The starting design is a nanobody modelled against an ATP-binding protein, lying across a short helix and the loops around it. None of the binders here has been made or assayed, so structures and binding effects alike are predictions.

Target: MKFRSILAGATALALLATSAFATDYLGGAVKSTDIGGKMVLTDANGMTLYTFDKDTNGDGKSVCNDDCAAKWPPLAADAGAAAEGDFTLVTRDDGSTMWAYKGWPLYYWYEDTAPGDISGDGVGGVWHLAIE

Starting nanobody: EVQVVESGGGLVQPGGSLRLSCAASGFTSSLRLVAFGWYRQAPGNQHERVAIIGKMGWTKYPDSVKGRFTISRDNAKNTGYLQMNSLKSEDTAVYYCATLFLDDDNTDVYYWGQGTQVTVSS

Numbering runs sequentially along each chain, not by an antibody scheme. The binder's Trp58 spreads over target Asp66, Ala69, Ala70, Pro73 and Pro74, while its Val34 rests against target Ala70, Lys71 and Tyr110. Salt bridges join binder Arg32, Arg49, Lys60 and Asp108 to target Glu111, Asp67, Asp66 and Lys71, respectively. Both chains have a Tyr110. Each trial is compared with the reference, the best design so far.

## Trial 1

A35L+L102F+Y110F is predicted to impair binding severely, leaving no reliable pose. In the reference, binder Ala35 grazes target Ala70, Leu102 lies against target Lys71 and Trp109, and binder Tyr110 hydrogen-bonds to target Asp67. Losing that hydroxyl or crowding position 35 could be responsible.

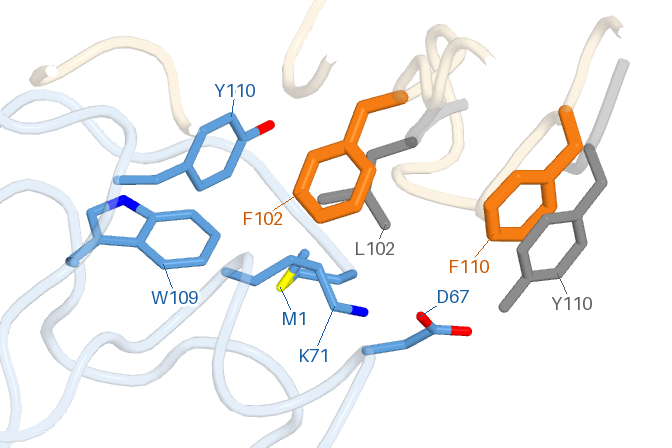
L102F and Y110F near target Asp67, Lys71 and Trp109, with old side chains gray, new ones orange and target residues blue. The close-ups each come from a single predicted structure, whose polar contacts are dashed; the description keeps to bonds found in a majority of the models.

## Trial 2

With L33F+Y110I, predicted affinity decreases sharply and the binding mode becomes uncertain. Isoleucine cannot keep the hydrogen bond to target Asp67. Binder Leu33 only brushes target Tyr110, but a ring there might disturb CDR1.

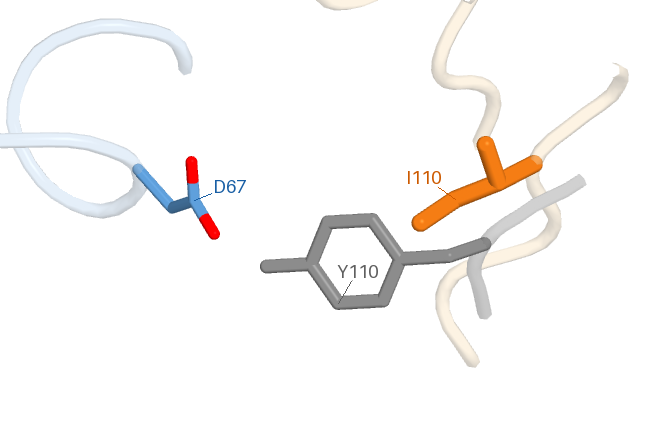
Y110I beside target Asp67.

## Trial 3

M56V+L100H is computed to be highly unfavorable. Binder Met56 contacts target Pro73, Tyr108 and Tyr110, and Leu100 leans on target Asp67. Valine has less reach and histidine is more polar, so either may spoil the packing, though no trustworthy pose shows how.

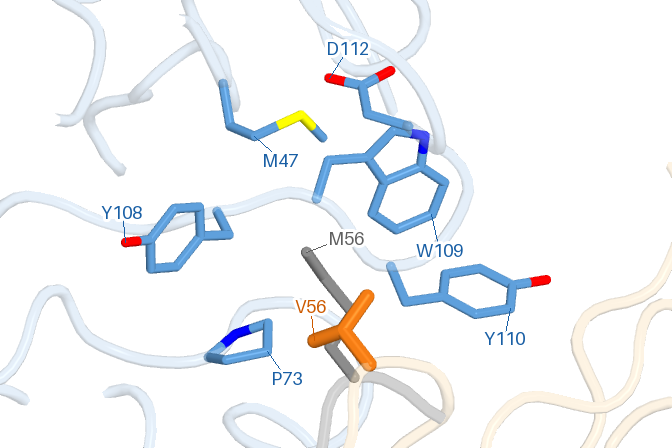
M56V among target Pro73, Tyr108 and Tyr110.

## Trial 4

R32H+N106L is predicted to destabilize the complex greatly, and no clear arrangement emerges. Histidine, short and mostly neutral, probably cannot replace binder Arg32 in its salt bridge to target Glu111. Binder Asn106 has only a glancing contact with target Val123 to lose.

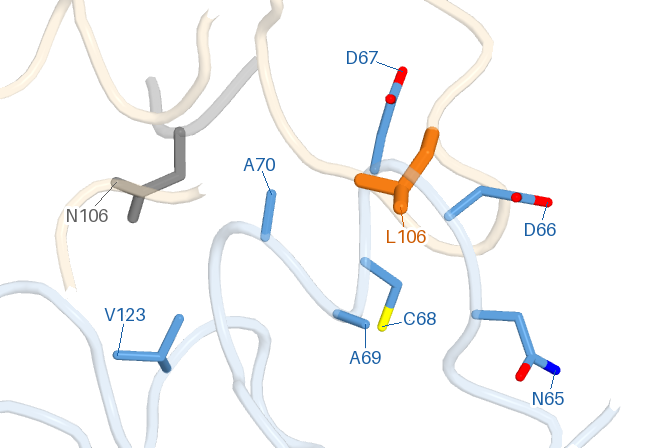
N106L, overlaid on the reference pose, with target Val123 and Asn65 through Ala70.

## Trial 5

Predicted affinity also falls steeply for R32H+D103T, again without a dependable pose. Binder Asp103 has no persistent target contact, so suspicion falls on the shared loss of Arg32, although an effect on CDR3 shape remains possible.

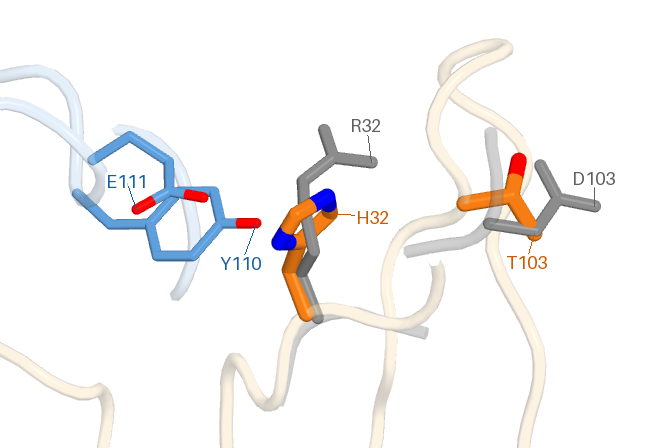
R32H and D103T with target Tyr110 and Glu111.

## Trial 6

M56L+K60S+L102F is predicted to improve binding and becomes the reference. Binder Leu56 keeps target Pro73 and Tyr110 but lets go of Tyr108, while Phe102 covers target Lys71 and Trp109 as leucine did. Ser60 trades the salt bridge with target Asp66 for a hydrogen bond to target Asp94, whose backbone now also bonds to binder Lys66. This new attachment may explain the gain, but no change is isolated. Phe102 is evidently tolerated, which points to its companions in trial 1.

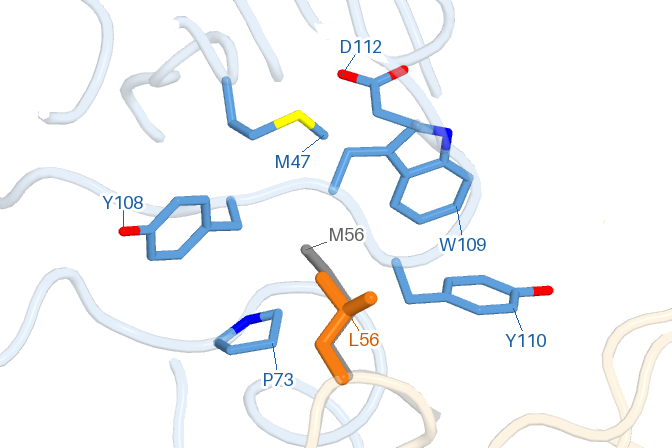
M56L against target Pro73, Tyr108 and Tyr110.

## Trial 7

R32G+S60D is computed to be strongly unfavorable, with no settled placement. Glycine removes the bridge to target Glu111, and aspartate puts a negative charge near target Asp94 and Asp66, where repulsion is likely.

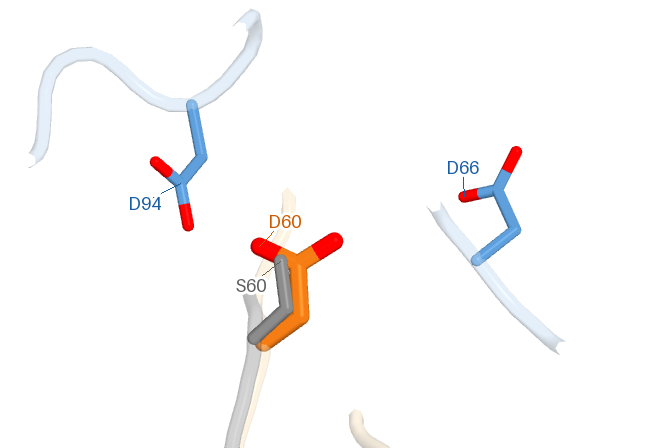
S60D with target Asp66 and Asp94.

## Trial 8

L56M+W58D brings a large decrease in predicted affinity, and the pose becomes unreliable. Methionine is accommodated in the starting design, so the likelier cause is swapping the broad indole of binder Trp58 for a small acid, facing the target's alanines, prolines and Asp66.

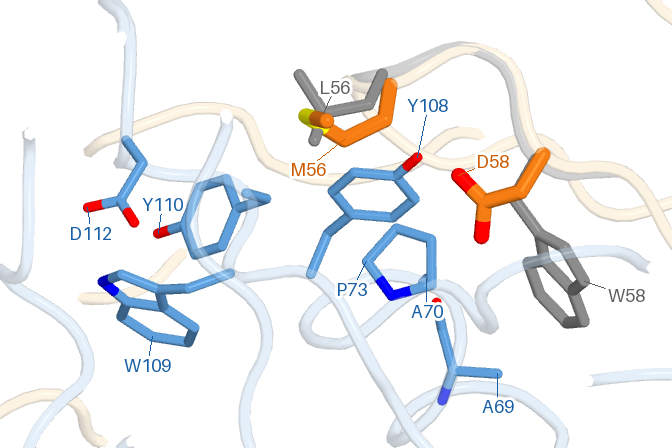
W58D and L56M, overlaid on the reference pose, near target Ala69, Ala70, Pro73 and Tyr110.

## Trial 9

R32D+D108W is predicted to impair binding badly. No convincing complex results, but both changes remove salt-bridge partners: binder position 32 would now offer a like charge to target Glu111, and position 108 a bulky neutral ring to target Lys71.

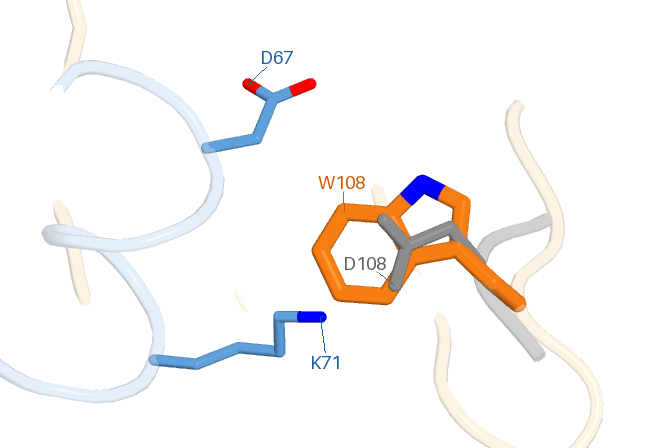
D108W, overlaid on the reference pose, beside target Asp67 and Lys71.

## Trial 10

For W58I+S60R, the prediction is a greatly destabilized complex of uncertain geometry. Arginine might suit target Asp94 by charge, yet may be too long for the place binder Ser60 occupies. Isoleucine probably cannot span the target's helix and prolines as Trp58 does.

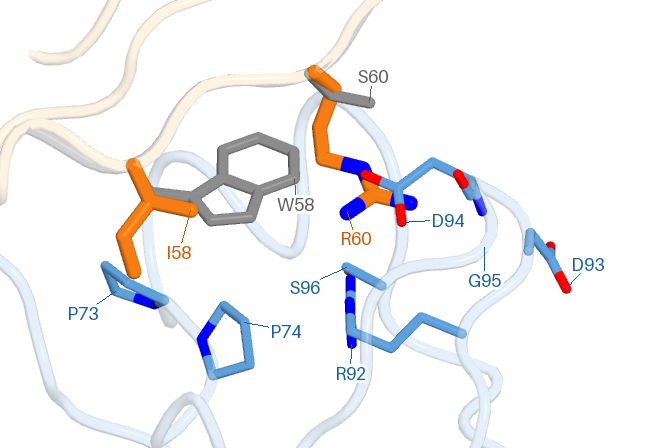
W58I and S60R, overlaid on the reference pose, near target Pro73, Pro74 and Asp94.

## Trial 11

Predicted affinity increases with L31I+Y110K, and both changes are carried forward. Binder Lys110 forms a salt bridge with target Asp67 in place of tyrosine's hydrogen bond and packing, and binder Asp108 no longer sits close to that same acid. Better charge matching is the plausible reason, since binder residue 31 makes no lasting contact in either form.

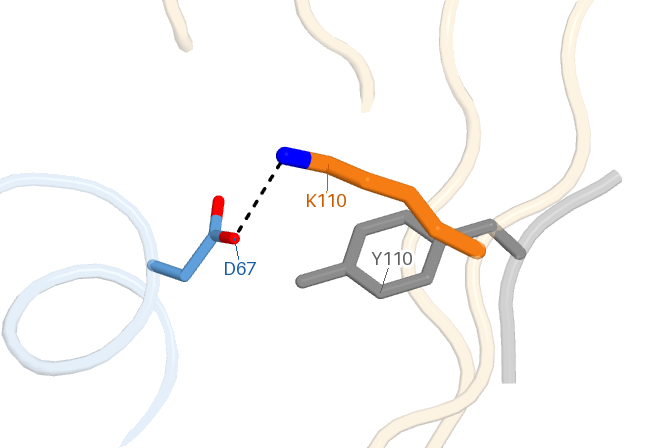
Y110K beside target Asp67.

## Trial 12

W58F+K110Y is computed to be very unfavorable. Binder Phe58 still meets target Asp66, Ala69 and Pro74 but misses Ala70 and Pro73. The restored tyrosine gives up lysine's salt bridge to target Asp67, and binder Ser60 loses target Asp94. Binder Arg49 and Ile52 pick up contacts with Asp67, apparently too little to compensate.

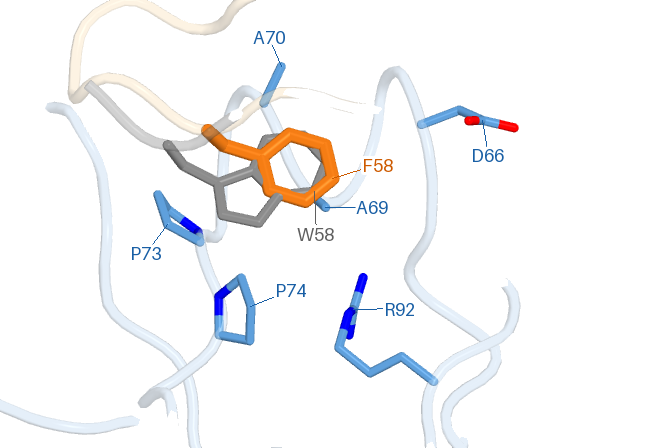
W58F over target Asp66, Ala69, Ala70, Pro73 and Pro74.

## Trial 13

V34A+S60K+F102Y sharply decreases predicted affinity. Binder Ala34 keeps target Tyr110 but no longer reaches Ala70 or Lys71, and Lys60 leaves target Asp94 for Asp66. Tyr102 retains phenylalanine's contacts, so the other changes look more costly. New contacts from binder Arg49 and Ile52 to the target helix do not rescue the design.

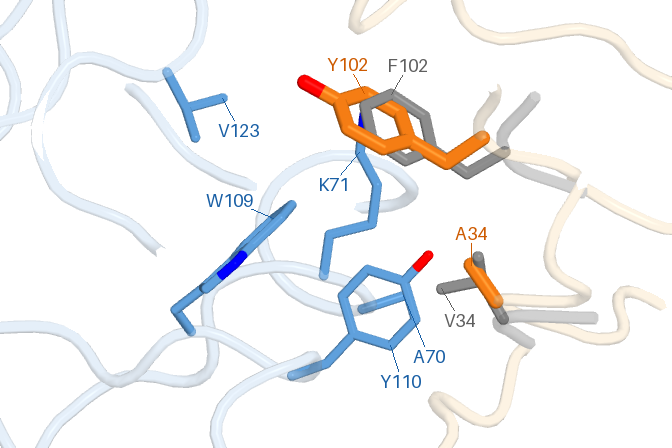
F102Y and V34A with target Ala70, Lys71, Trp109 and Tyr110.

## Trial 14

Y61N+F102L leaves predicted affinity essentially unchanged, and the reference stands. Binder residue 61 skims target Asp94 either way. Leu102 loses target Trp109 but holds Lys71 and Tyr110, suggesting that a ring is dispensable here.

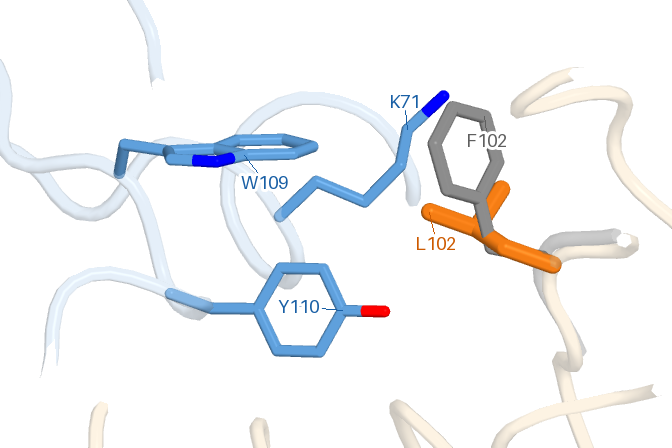
F102L against target Lys71, Trp109 and Tyr110.

## Trial 15

W58F+S60D+D108N is predicted to destabilize the complex severely, with no credible pose. Each change has a possible cost: a smaller ring on the target helix, an acid facing target Asp94, and a neutral amide where binder Asp108 pairs with target Lys71.

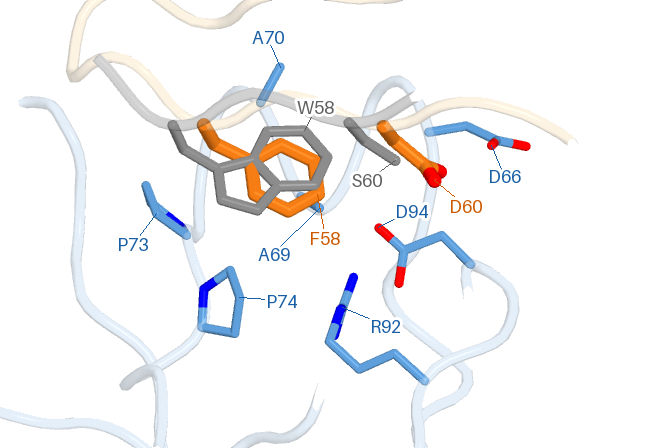
W58F and S60D near target Asp66, Pro73, Pro74 and Asp94.

## Trial 16

L56I+V109I is computed to be favorable and becomes the reference. In the preceding reference, binder Leu56 rests only on target Tyr110; Ile56 reaches Pro73 as well, perhaps because its branching fits better. Binder residue 109 has no consistent target contact before or after, so contacts cannot explain any share it has.

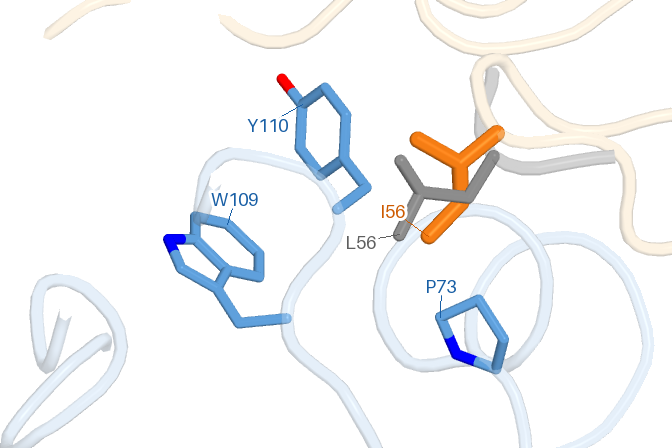
L56I beside target Pro73, Trp109 and Tyr110.

## What the target wants

The best design comes from trial 16, carries L31I+M56I+K60S+L102F+V109I+Y110K, and is predicted to bind far better than the start, in a confidently modelled pose.

Final nanobody: EVQVVESGGGLVQPGGSLRLSCAASGFTSSIRLVAFGWYRQAPGNQHERVAIIGKIGWTSYPDSVKGRFTISRDNAKNTGYLQMNSLKSEDTAVYYCATLFFDDDNTDIKYWGQGTQVTVSS

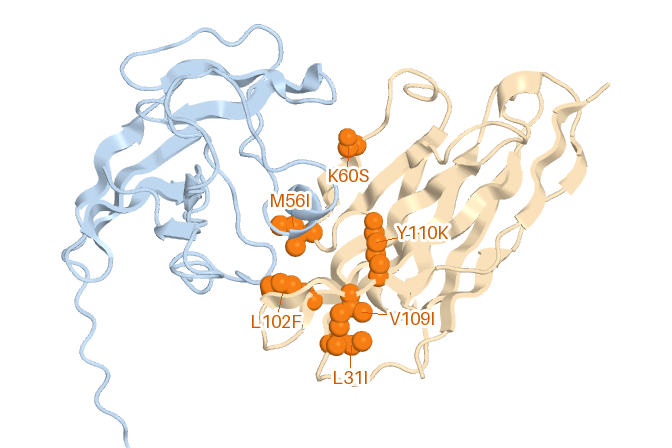
The final complex, with the target pale blue, the binder pale orange and side chains that differ from the start as orange spheres.

The predictions favor hydrophobic packing bordered by matched charges, though changes always come in groups, so individual preferences are inferred. On the binder, the packing calls for tryptophan at 58 across the target's helix and prolines, valine at 34 against target Ala70 and Lys71, and isoleucine at 56 against target Pro73 and Tyr110. Either phenylalanine or leucine serves at 102.

Around this core, they favor binder Arg32 opposite target Glu111, Asp108 opposite target Lys71, and Lys110 opposite target Asp67, with binder Arg49 now bridging to target Asp66. A small, neutral serine at 60 holds target Asp94 alongside binder Lys66. The changes to avoid are those that accompany large predicted losses: shrinking binder Trp58 or Val34, removing the charge at 32 or 108, putting an acid at 60, or offering target Asp67 a purely nonpolar side chain at 110.